# Side-chain replacements in a nanobody against a Clostridioides difficile 3'-5' exonuclease

Our target was a 3'-5' exonuclease from Clostridioides difficile, possibly a single domain of it.

Target sequence: MDNIISVLNDVVFLDIEVSGLDCLNSEILEVGAVKVKDWKIYTYESLIKNKFEVPIEVFSVCKNLDKNDLEIANKIELVEDRLVNFVEDSFIICHDLSLKKKFFEYHIPKLKN

Starting nanobody, numbered sequentially like the target: QVQLVESGGGLVQAGGSLRLSCAASGSDRIIAVMGWYRQAPGKQRELVAAINREGITDYADSVKGRFTLSRDNAKNTVYLQMNSLKPEDTAVYYCNVFVGRDYWGQGTQVTVSS

Every structure and binding change here came from a computational model, and none was measured.

## A32Y

We began with A32Y in the nanobody's CDR1, and its predicted effect on binding was strongly detrimental. The alanine had rested against the target's N85, but the tyrosine variant could not be placed reliably. A spot that suited a methyl group probably lacked room for a ring. The starting design remained our best so far, the incumbent.

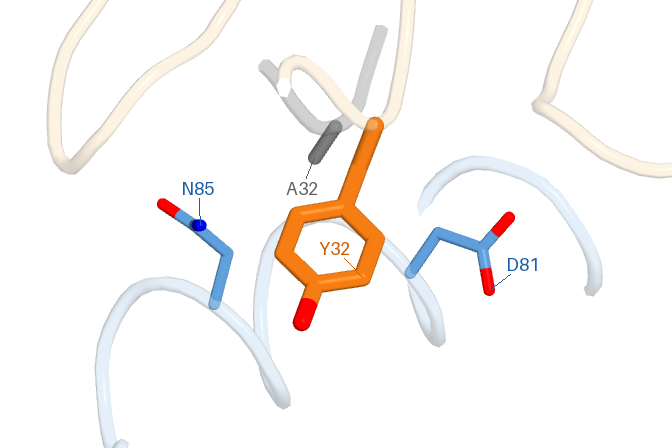
A32Y beside target D81 and N85, with the old side chain gray, the new one orange and target residues blue. Only one of the repeated predictions is pictured each time, with dashes for its possible hydrogen bonds; the text follows the consensus of the predictions, so the two can differ.

## A50R

A50R in CDR2, when placed in the incumbent, shifted predicted binding sharply for the worse. Alanine had only grazed target N74 and L78, and with arginine the binding arrangement became uncertain. Light contact need not mean spare room, especially for a long, charged side chain.

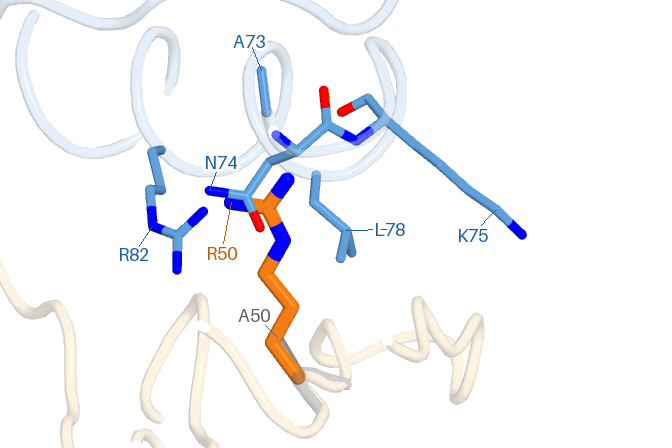
A50R laid onto the earlier pose, with target A73, N74, K75, L78 and R82.

## N96H

The modelled grip of the CDR3 variant N96H was much looser than before. Asparagine had just reached target R82, while histidine gave no dependable complex. Perhaps the rigid ring fitted poorly beside that arginine, though so faint a contact explained little.

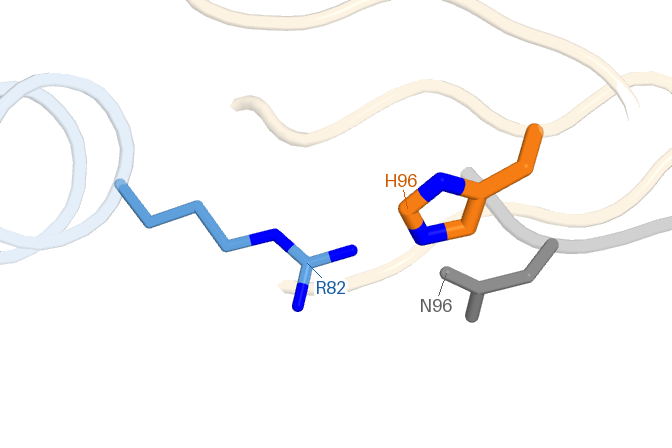
N96H with target R82.

## F98W

Grafting F98W onto the incumbent greatly loosened its predicted grip. This CDR3 phenylalanine had nestled against target Y44, R82, N85 and F86, bridging a strand and a helix. With tryptophan, the model found no convincing fit. The patch offered good aromatic partners, but apparently could not take the larger double ring.

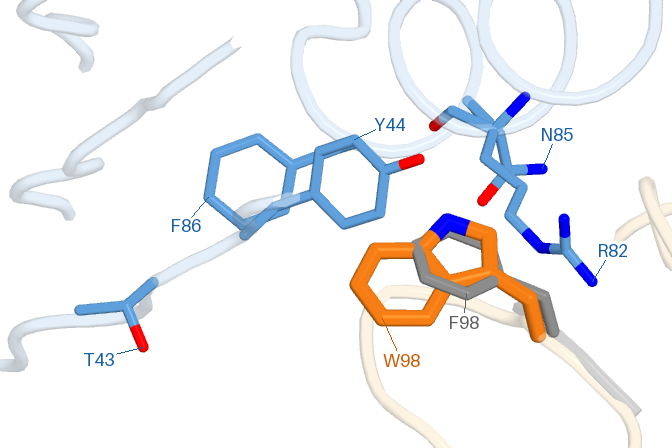
F98W laid onto the earlier pose, with target T43, Y44, R82, N85 and F86.

## R29I

Back in CDR1, the computed effect of R29I was severely detrimental. Consider what the arginine had been doing: it hydrogen-bonded to target N85, backbone included, and lay against E88, forming a salt bridge. Isoleucine's side chain offers neither charge nor hydrogen bond donors, which likely explains why the variant had no trustworthy placement.

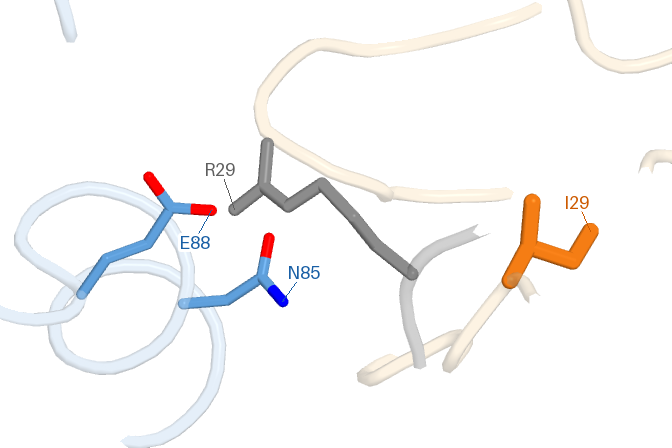
R29I with target N85 and E88.

## R29H

R29H also shifted predicted binding far in the unfavorable direction, and again the complex was uncertain. Histidine can form hydrogen bonds, but it is shorter than arginine and mostly uncharged at neutral pH. Together, these rounds suggested that engaging target N85 and E88 took both reach and positive charge.

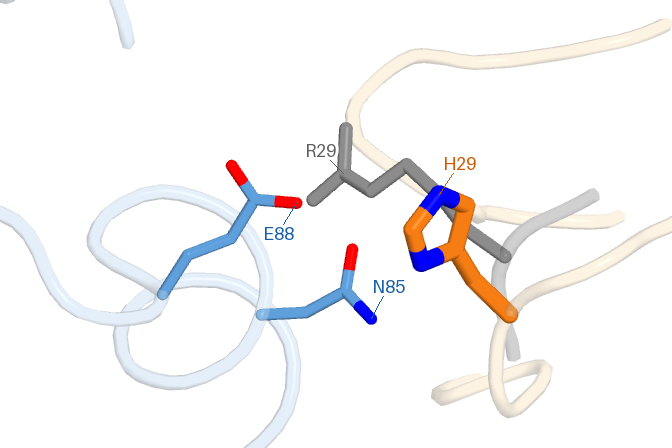
R29H with target N85 and E88.

## V33I

The V33I variant's predicted grip was far looser than the incumbent's. This CDR1 valine had leaned on target R82, and adding just one carbon left the model unsure how the proteins met. A very snug fit is plausible, although the contacts alone did not account for so large a loss.

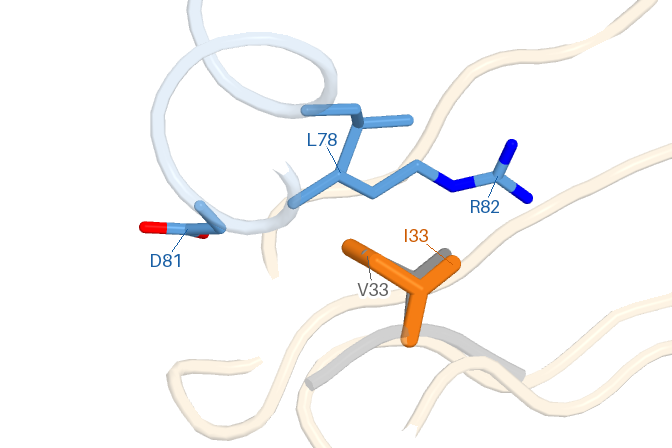
V33I with target L78, D81 and R82.

## V99M

Grafting V99M into CDR3 weakened the modelled grip considerably. Valine had merely brushed target N85, yet methionine produced no reliable arrangement. That marginal contact did not explain the result; the valine may have mattered more for the shape of its own loop.

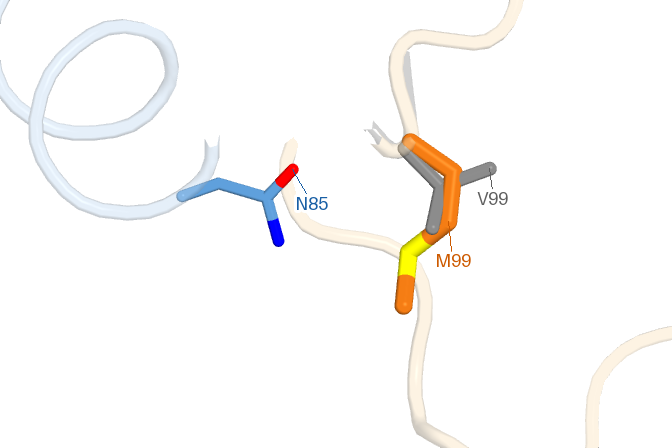
V99M with target N85.

## V99E

The predicted effect of V99E was detrimental, though less severely so. Glutamate gained a hydrogen bond to target N85. Elsewhere, nanobody D58 settled against target L78, and nanobody K64 came near the like-charged target K49. Meanwhile, nanobody R29 lost its hydrogen bonds to N85 and its packing against E88. The new bond seemed a poor trade.

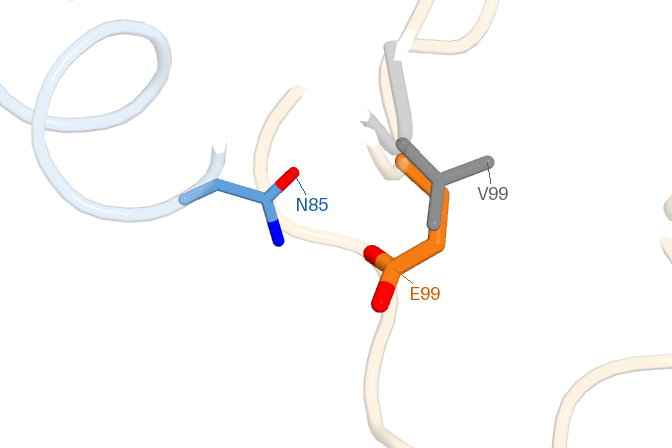
V99E with target N85.

## V99Q

V99Q, placed in the incumbent, likewise shifted computed binding unfavorably. Glutamine only skimmed target N85. Nanobody D58 again met target L78, and nanobody R29 gave up the same contacts as in the previous round. Since charged, neutral polar and hydrophobic replacements had all lost ground, valine's compact, branched shape was probably what counted.

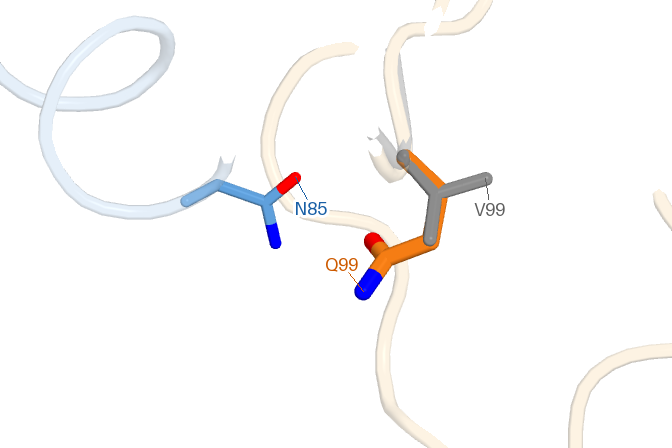
V99Q with target N85.

## G100S

Next door in CDR3, the G100S variant's expected grip was looser than before. Glycine's backbone had hydrogen-bonded to target N85, whereas serine lost that bond and only grazed F86. The backbone of nanobody V99 bonded to N85 instead, and nanobody A32 met target D81, but nanobody R29 lost a hydrogen bond to N85. Glycine's flexibility may have allowed a loop shape that serine disfavored.

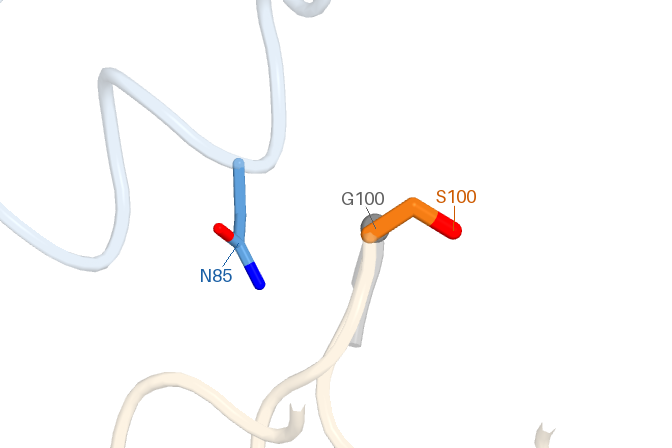
G100S with target N85.

## I30P

Grafting I30P into CDR1 improved the predicted grip. Isoleucine had made a backbone hydrogen bond to target N85, while proline hardly reached that residue in this round's model, so the contacts did not explain the gain. Proline restricts the backbone and may have steadied the loop beside nanobody R29. This variant became the incumbent.

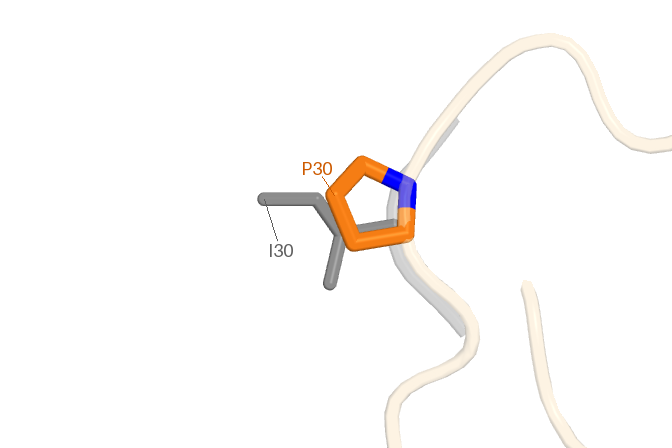
I30P, with no target residue close enough to be drawn.

## D58Q

With P30 in place, the modelled effect of D58Q in CDR2 was favorable. Aspartate had lain against target K75 and hydrogen-bonded to its backbone. Glutamine kept those interactions, and added a hydrogen bond to the backbone of A73 and packing against N74. Its extra length and its amide, which both donates and accepts hydrogen bonds, probably suited this loop's exposed backbone. The new incumbent carried I30P and D58Q.

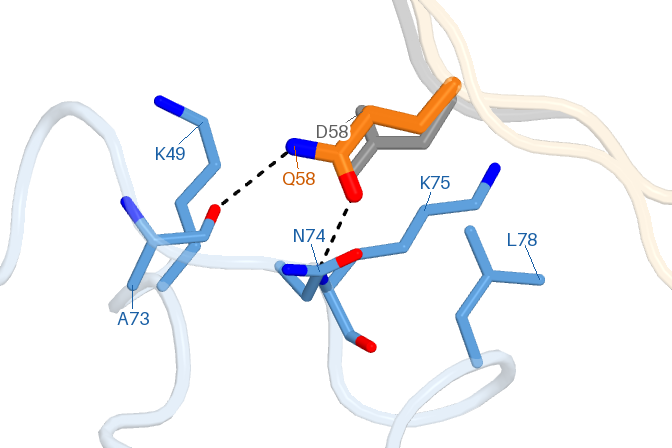
D58Q with target K49, A73, N74, K75 and L78.

## N52Y

N52Y in CDR2, when placed in that incumbent, shifted predicted binding steeply downward. Asparagine had sat against target L78 and D81, hydrogen-bonding to the aspartate. The tyrosine variant could not be positioned with confidence. Its ring likely crowded the helix and carried its hydroxyl too far out to preserve that bond.

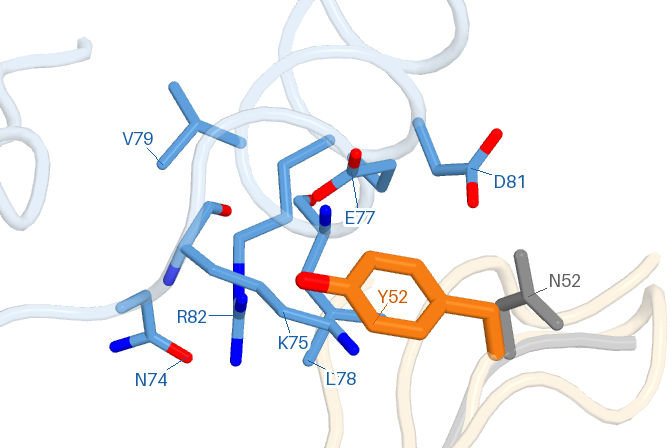
N52Y laid onto the earlier pose, with target N74, K75, E77, L78, V79, D81 and R82.

## I56V

The I56V variant's computed grip was about as tight as before. In the incumbent, this CDR2 isoleucine only brushed target K75, E77 and L78, and valine did the same. Trimming a carbon apparently cost little here, and the incumbent stayed.

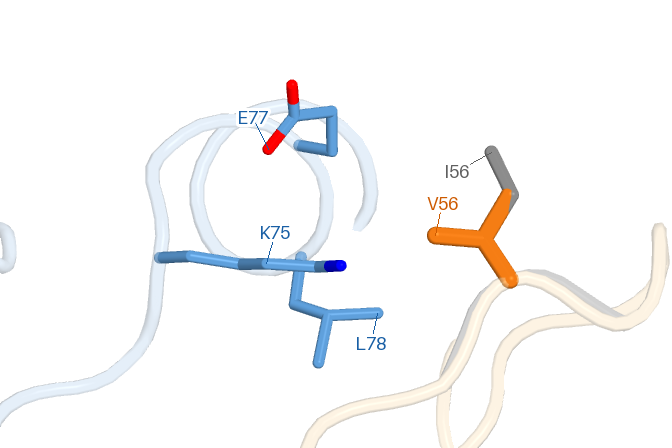
I56V with target K75, E77 and L78.

## I56W

Grafting I56W onto the incumbent left its predicted grip essentially unchanged. Tryptophan turned the light touches on target K75, E77 and L78 into real packing. Nanobody V33 also reached target L78, and nanobody N96 hydrogen-bonded to target R82. However, nanobody N52 lost its packing on L78, nanobody T57 lost its backbone bond to K75, and nanobody K64 approached that like-charged lysine. Gains and losses seemed to cancel, so we kept isoleucine.

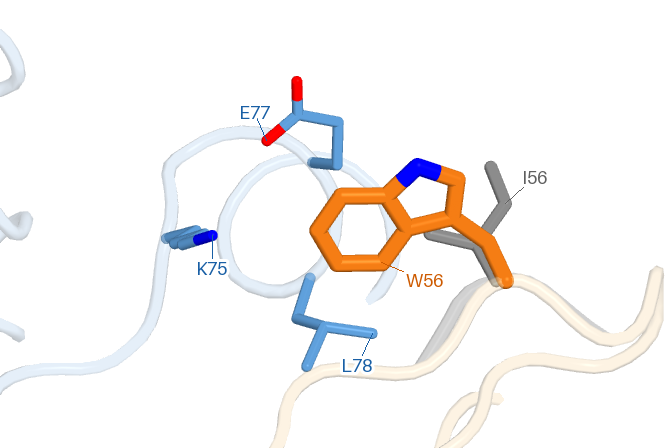
I56W with target K75, E77 and L78.

## What the predictions favored

The best design overall carried I30P and D58Q. Its predicted binding was far better than the start's, with moderate confidence in the modelled interface.

Final sequence: QVQLVESGGGLVQAGGSLRLSCAASGSDRPIAVMGWYRQAPGKQRELVAAINREGITQYADSVKGRFTLSRDNAKNTVYLQMNSLKPEDTAVYYCNVFVGRDYWGQGTQVTVSS

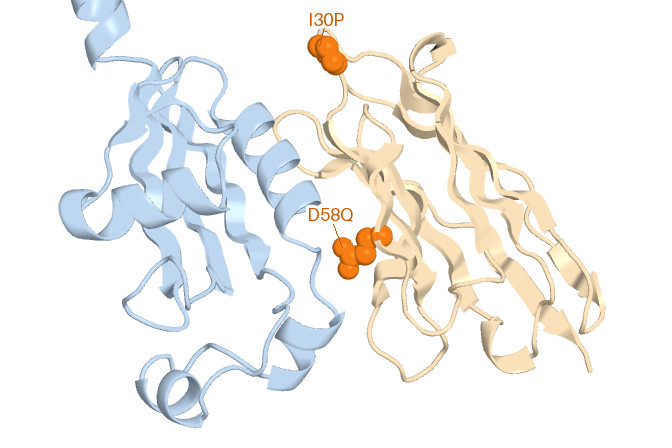
The final complex, with the target pale blue, the nanobody pale orange and the changed side chains as orange spheres.

So what did this target want? The predictions favored a nanobody gathered around the helix bearing target L78, D81, R82, N85 and F86. Target N85 was the hub, hydrogen-bonding to nanobody R29 and the backbone of G100. The final model also showed it bonding to the backbone of P30, though that contact was not consistent across models.

On the nanobody, the predictions favored a long, positive arginine at 29 for target E88, phenylalanine at 98 for the patch around target Y44 and F86, and a small polar asparagine at 52 for target D81. They preferred proline at 30 and glycine at 100, possibly for loop shape. At 58 they favored glutamine, whose amide could address the backbone of target A73 and K75. Nanobody T57, through its backbone, and framework Y37 also hydrogen-bonded to that target loop.

The main thing to avoid was added bulk: every enlargement tried at nanobody positions 32, 33, 50, 52, 96, 98, 99 and 100 weakened predicted binding. Position 56 tolerated both a smaller and a larger side chain without clear benefit. And the predictions did not reward new contacts that came at the expense of those between nanobody R29 and target N85.